# Side-chain changes in a nanobody directed at CheW

An isoleucine on a strand of the bacterial chemotaxis protein CheW marked the site studied here, lying where CDR1 and CDR2 of a nanobody binder converged. All structures and effects on binding described below came from computational prediction, not from laboratory measurement.

Target sequence: MTNSATIASDSTGKNTEIKRAGKYLTFHLGKEEYGVGILKVKEIIGIMEITQVPNMPHYAKGVVNLRGKVIPIIDLRDKFSMAEKEYDTRTCIIVVETKDHGGAAAVIGIVVDEVSEVRHLTEKEIEPPPDFGVSNQNSNVLGMAKQQGKVIILLDIDRVLTAEEMFALTETA

Starting binder sequence: QLQLVESGGGLVQAGGSMRLSCAASRNISLYDMGWHRQAPGKQRELVAKIFRGSIEYADSVKGRFTISRDNTKNTVYLQMNSLKVEDTAVYYCAAESLKTGEWYWGQGTQVTVSS

Co-folded model of the target and the binder:
């Protein structure tokens, strides 16, 4: 369940805050396991031909046509400055709906090495993100989860791209 | 909402094979898809379920039944081999939304295994 224990004070509906507890779709990039909140996910598709678009940031692989809708595709390995990996039959695109700090919504696809499973995480299982310095103020990591001996890096998909990056993708696509 | 339509059931001799299909009315990538069955006078039981590469089978069908899915057709299959009279049941396609936890069921298809 993506809804866990709520704020102590009752509200008129929309004030129930789900901080970090909830359901996460987990996936791999290299040796590391990551999670994105399931409510942000619209669908999961296998890797498909990506049409390159000129003058895109290095992490923007291009666009795909998904049932007539043009969706920009980003590669999380490139975004996180990880080593490049050749796509294979396990490679997936996770289609997500995101918002930035400005509230602009977009549908994008993120390329991952392999989708794993959906896990329910409780607040007890989640720790705050590591503090590695002054640049963490805009961190795209919600927290670190430990469950059954696995460590899962929880991404805030709304912060993976800045407003400027999102604008550049939608202008070119 | 999500609608599920089963097909492929019928009469088959023991030792035979049969393939069931379940067509979904929309994208199923965020659903745990599966097959359940209910024999006369018995409770409905899980037969198999699939989400991505994660597959689970009831012990009674392991090695004989294979669940698979075709994401481009939003269809789930159950290949049933080495059928036994005990496999006689109504087979239901089921989906559980990974986002909401809601369950959706087909109307069922009869499988009858004769000796």
């Amino acid at each position: 369940m993506t809804n866990s224990a709520t704020i102590a004070s009752d509200s008129t509906g929309k004030n129930t805050e789900i901080k970090r507890a909830g359901k996460y779709l987990t996936f791999h990039l290299g040796k590391e396991e990551y999670g994105v909140g399931i409510l942000k996910v619209k669908e999961i598709i296998g890797i498909m031909e990506i049409t390159q678009v000129p003058n895109m940031p290095h992490y923007a692989k291009g666009v795909v046509n998904l049932r007539g809708k043009v969706i920009p595709i980003i590669d999380l390995r490139d975004k996180f400055s990880m080593a490049e990996k050749e796509y294979d039959t396990r490679t997936c695109i996770i289609v997500v709906e995101t918002k930035d700090h400005g509230g602009a919504a977009a549908v994008i696809g993120i390329v991952v090495d392999e989708v794993s499973e959906v896990r329910h995480l409780t607040e007890k299982e989640i720790e705050p993100p590591p503090d590695f310095g002054v640049s963490n103020q805009n961190s795209n990591v919600l927290g670190m989860a430990k469950q059954q001996g696995k460590v899962i890096i929880l991404l805030d998909i709304d912060r993976v791209l800045t407003a400027e990056e999102m604008f550049a993708l939608t202008e070119t696509a | 909402q999500l609608q599920l339509v089963e097909s492929g059931g019928g009469l088959v001799q023991a030792g035979g094979s049969m393939r069931l299909s379940c067509a979904a009315s929309r994208n199923i990538s965020l659903y745990d898809m599966g097959w359940h069955r209910q024999a006369p006078g018995k409770q409905r039981e899980l037969v198999a379920k699939i989400f991505r590469g994660s597959i689970e089978y009831a012990d009674s069908v392991k090695g004989r039944f294979t669940i698979s899915r075709d994401n481009t057709k939003n269809t789930v299959y159950l290949q049933m081999n080495s059928l036994k009279v005990e496999d006689t049941a109504v087979y239901y396609c089921a989906a559980e939304s990974l986002k909401t936890g809601e369950w959706y069921w087909g109307q069922g298809t009869q499988v009858t295994v004769s000796s």

Residues were numbered sequentially along each chain, not by an antibody scheme. Each mutant was made from, and compared with, the best design up to that point, termed the current lead.

## L30N

In the model, L30N rendered the binder far less sticky toward the target. Leu30 in CDR1 had rested against target Val41, Lys42, Glu43 and Ile44, whereas the mutant could not be placed reliably. Asparagine is similar in size but polar, which suggested a need for nonpolar packing here.

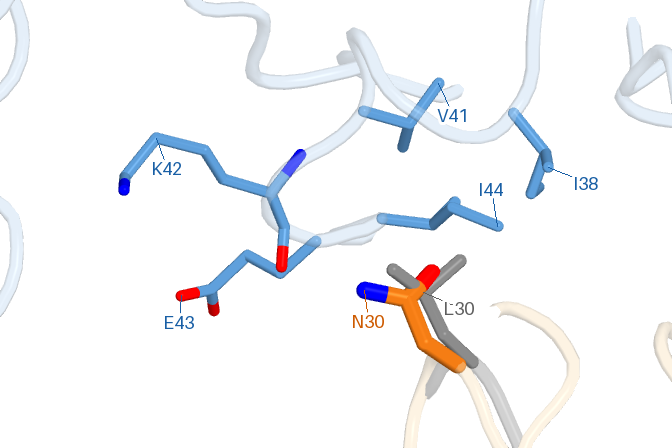
L30N overlaid on the earlier pose, with the old side chain gray, the new one orange, and target Ile38 and Val41 to Ile44 blue. Only one of the repeated predictions is pictured each time, with dashes for its possible hydrogen bonds; the discussion ignores those that don't recur across predictions.

## R52Y and G101D

According to the structural model, R52Y and G101D together increased binding. In CDR2, Tyr52 retained the arginine's contacts with target Ile44 and Val115, while binder Phe51 gained packing against target Leu25. In CDR3, Gly101 had only grazed target Lys23, but the negatively charged Asp101 formed a salt bridge with it. This mutant alone could not apportion the credit, and both changes were carried forward.

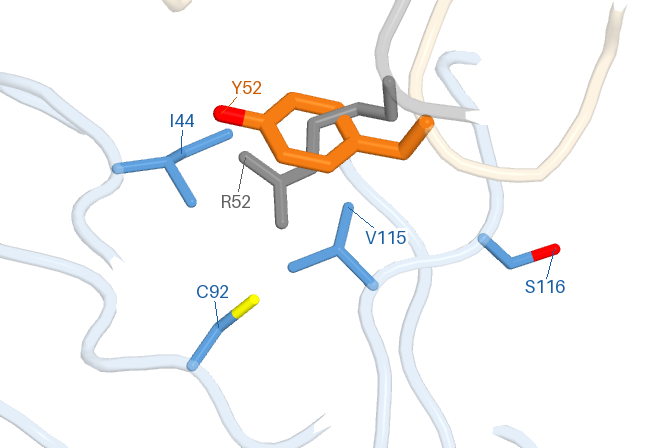
R52Y beside target Ile44, Cys92, Val115 and Ser116.

## Y52I

With Y52I, the binder was expected to bind about as strongly as the current lead. Ile52 lay against target Glu117 instead of Ile44 and Val115, and binder Phe51 lost its contacts with target Leu25, Glu117 and Val118. The contacts did not explain why these losses were tolerated. Tyr52 was retained.

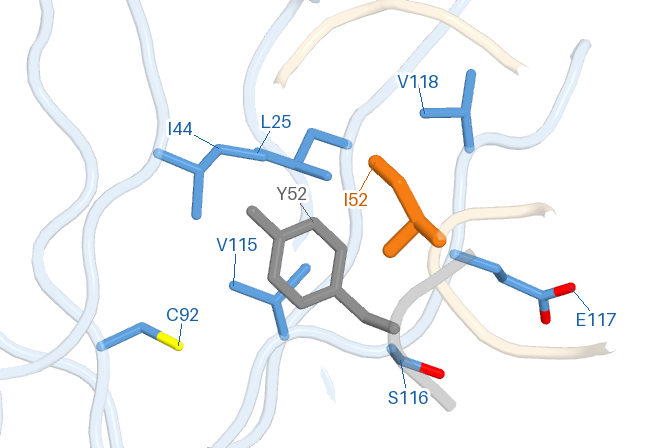
Y52I with target Leu25, Ile44, Cys92 and Val115 to Val118.

## S29I

It appeared that S29I left predicted affinity far lower. Ser29 in CDR1 had packed against target Ile44 and hydrogen-bonded to its backbone; with isoleucine, no dependable binding arrangement emerged. Loss of the hydroxyl, added branched bulk, or both may have been responsible.

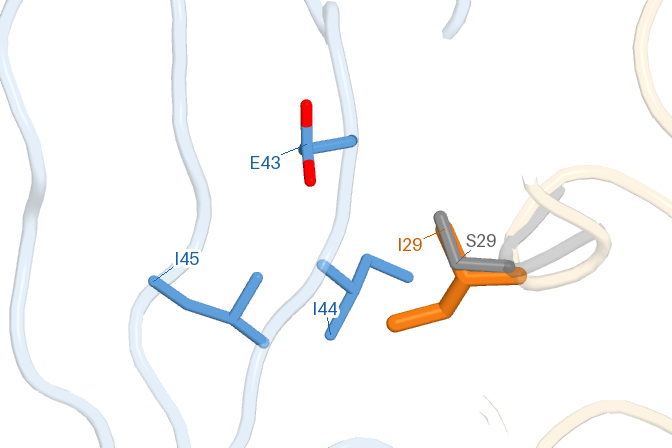
S29I superimposed on the earlier pose, near target Glu43, Ile44 and Ile45.

## L98Y

In our computational screen, L98Y was predicted to leave binding essentially unchanged. Like leucine, tyrosine at this CDR3 position contacted target Val118 and hydrogen-bonded through its own backbone to target Lys23. The larger ring found no new partner, and the change was not kept.

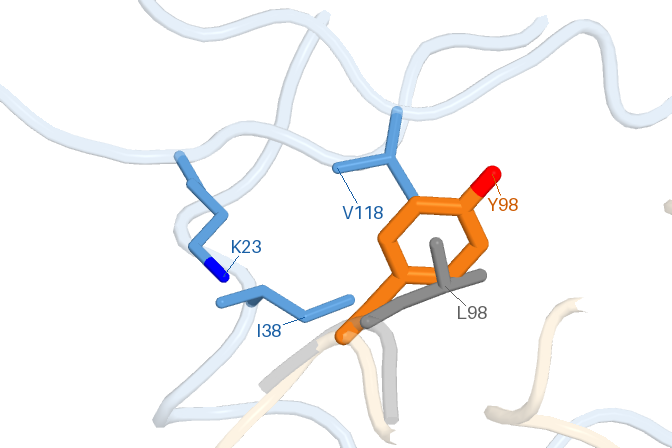
L98Y among target Lys23, Ile38 and Val118.

## L98V

As modelled, L98V made the binder stickier toward the target. Val98 preserved the interactions with target Lys23 and Val118 and added packing against target Ile38. In CDR2, binder Gly53 also gained a main-chain hydrogen bond with target Ser116. The compact valine may have seated the loops better against this surface. This mutant became the current lead.

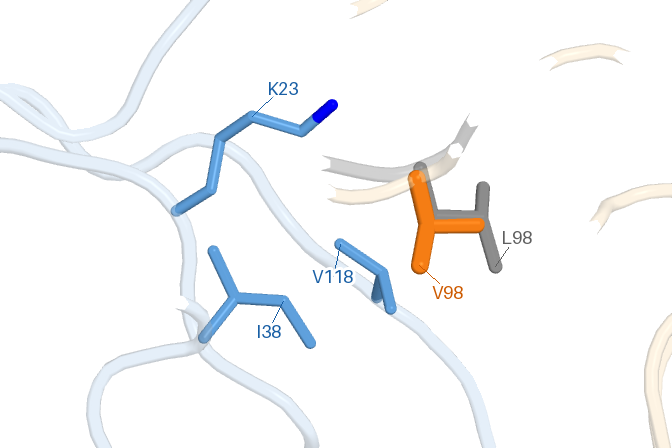
L98V among target Lys23, Ile38 and Val118.

## L30Y

The structural model indicated that L30Y greatly decreased binding. Leucine's packing along target Val41 to Ile44 gave way to a glancing contact with Lys42, and binder Lys99 lost contact with target Ile38. The aromatic ring was probably too large for the space that leucine filled.

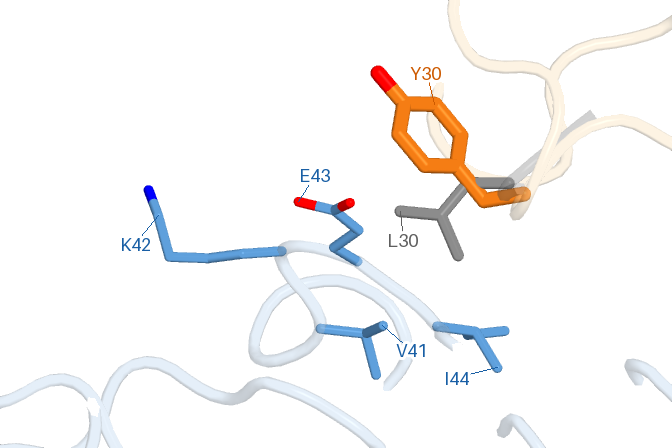
L30Y beside target Val41, Lys42, Glu43 and Ile44.

## S29R

A binder carrying S29R was expected to bind less strongly. Arg29 lay against target Ile44 and Ile45 but lacked serine's hydrogen bond to the Ile44 backbone, and binder Leu30 lost contact with target Lys42. The added packing apparently did not make up for these losses.

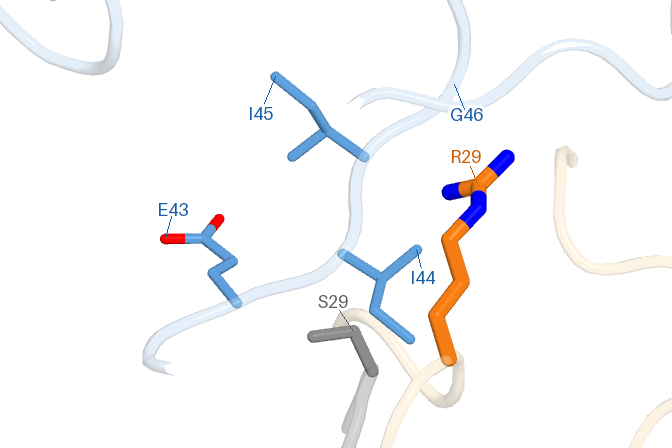
R29 of the S29R mutant near target Glu43, Ile44, Ile45 and Gly46.

## Y52R

The reversion Y52R seemed to leave computed affinity lower. Arginine still contacted target Ile44 and Val115, but binder Phe51 no longer reached target Leu25, and binder Gly53 lost its hydrogen bond with target Ser116. This isolated a benefit of Tyr52, which was retained. Since isoleucine had also been tolerated, the position may have preferred an uncharged, hydrophobic side chain.

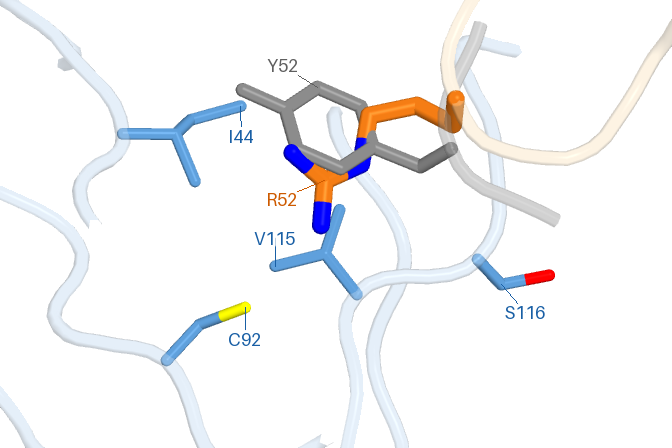
Y52R beside target Ile44, Cys92, Val115 and Ser116.

## K99V

In the screen, K99V was predicted to have little effect on binding. Lys99 in CDR3 had packed against the target's helical Ile38 and Leu39 and hydrogen-bonded to its Val41 backbone. Valine merely brushed target Lys23, Ile38 and Leu39, and the bond between binder Gly53 and target Ser116 disappeared. These losses left the neutral outcome unexplained, and Lys99 stayed.

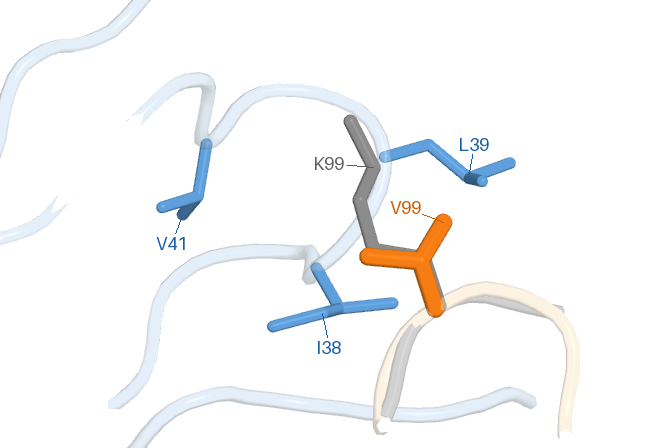
K99V near target Ile38, Leu39 and Val41.

## S29K

In the prediction, S29K rendered the binder much less sticky. Lys29 only skimmed target Ile44 and Ile45, without serine's hydrogen bond, and binder Leu30 again lost contact with target Lys42. Together with the isoleucine and arginine mutants, this pointed to a need for a small hydrogen-bonding side chain.

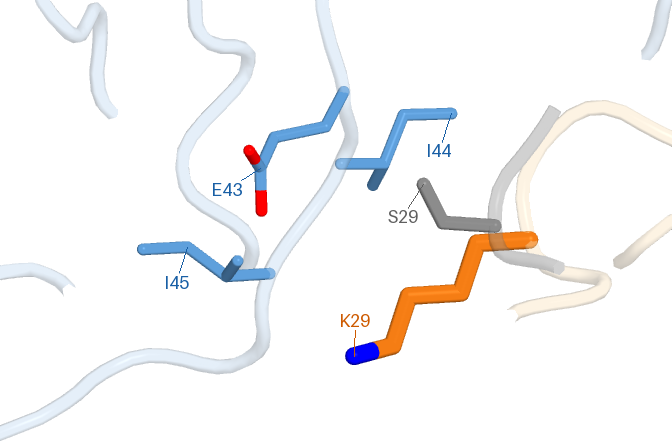
S29K near target Glu43, Ile44 and Ile45.

## K99I

According to the model, K99I left binding largely unaffected. Ile99 kept the contact with target Ile38 but gave up Leu39 and the hydrogen bond to Val41. As with valine, lysine's charge and hydrogen bond appeared dispensable, although the change offered no gain and was not adopted.

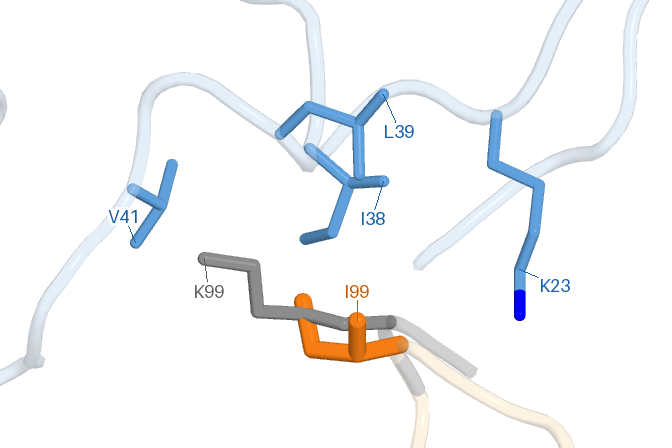
K99I with target Lys23, Ile38, Leu39 and Val41.

## L30H

With L30H, the binder was predicted to bind far less strongly. His30 contacted target Lys42 and Glu43 and hydrogen-bonded to their backbone, but lost leucine's packing against Val41 and Ile44. Binder Lys99 also came away from target Ile38 and Leu39. Polar bonds seemed a poor substitute for leucine's nonpolar fit.

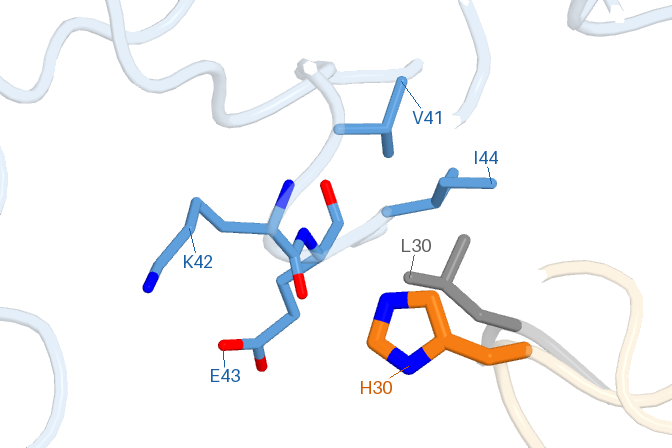
L30H beside target Val41, Lys42, Glu43 and Ile44.

## D101G

The reversion D101G appeared to leave modelled affinity about where it was. In the current lead, Asp101 touched target Met1 and formed the salt bridge with target Lys23, whereas glycine made no persistent contact. The salt bridge thus seemed to add little, favoring R52Y as the source of the earlier joint gain. Asp101 remained in place.

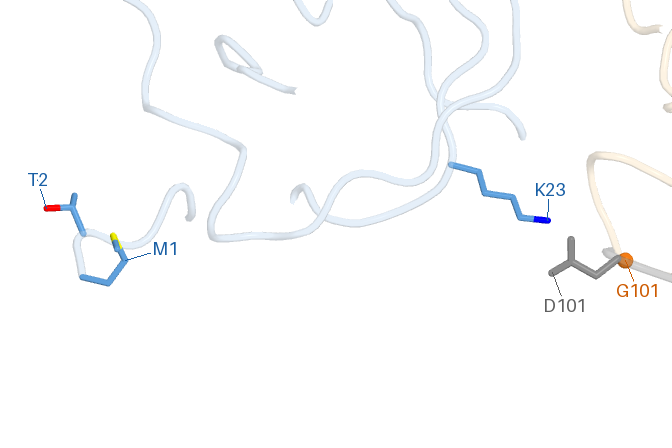
D101G with target Met1, Thr2 and Lys23.

## G53A

In our screen, G53A was predicted to strengthen binding. Gly53 in CDR2 had shared a main-chain hydrogen bond with target Ser116; Ala53 bonded instead to the backbone of target Val115 and packed against Glu114. The methyl group may have added contact while restricting the loop's flexibility beside the target strand. The change was kept.

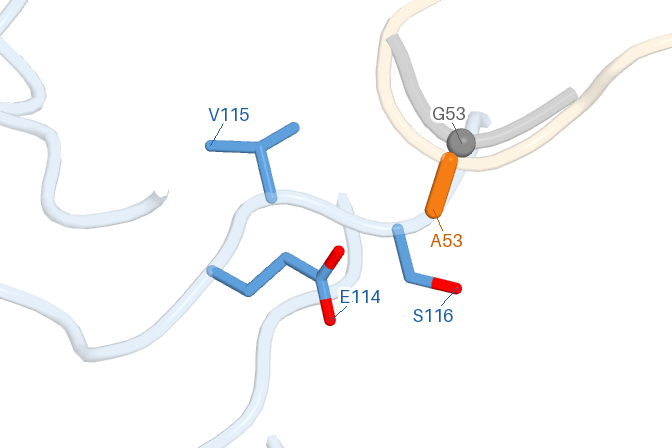
G53A alongside target Glu114, Val115 and Ser116.

## R52Y, G53A, L98V and G101D combined

The best design overall carried R52Y, G53A, L98V and G101D and was predicted to bind far better than the starting nanobody. Its confidently modelled interface also included a main-chain hydrogen bond between binder Ser54 and target Ser116.

Final binder sequence: QLQLVESGGGLVQAGGSMRLSCAASRNISLYDMGWHRQAPGKQRELVAKIFYASIEYADSVKGRFTISRDNTKNTVYLQMNSLKVEDTAVYYCAAESVKTDEWYWGQGTQVTVSS

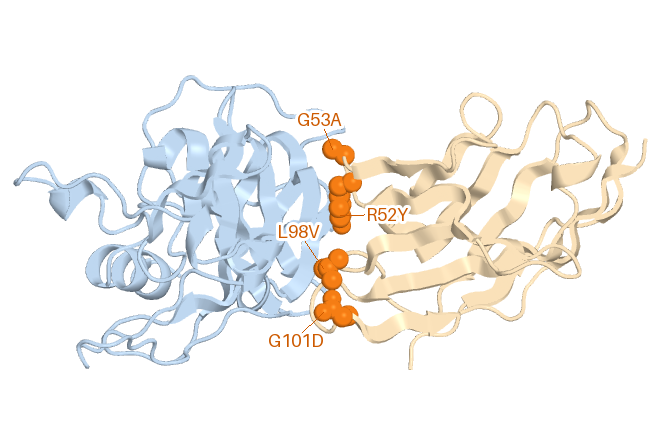
The final complex, with CheW pale blue, the binder pale orange and the side chains that differ from the start as orange spheres.

## What the predictions favored against CheW

The strictest preferences lay in CDR1, opposite target Val41 to Ile44. The predictions favored leucine at binder position 30, apparently for its nonpolar fit, and a small hydrogen-bonding serine at position 29. Asparagine, tyrosine and histidine at 30 were all strongly disfavored, as were isoleucine and lysine at 29, where arginine was less damaging but still worse.

The gains came in CDR2 and CDR3. The predictions favored tyrosine over arginine at binder position 52, with isoleucine comparable to tyrosine; alanine over glycine at 53, along the target's Glu114 to Val118 strand; and valine over leucine or tyrosine at 98, against target Ile38 and Val118. Binder Asn27 and Phe51 also made contacts but were never varied, while the charges at binder positions 99 and 101 appeared optional. Overall, the predictions favored well-fitting uncharged side chains and backbone pairing with the target strand, and argued against bulk at binder position 29 and polar or aromatic residues at 30.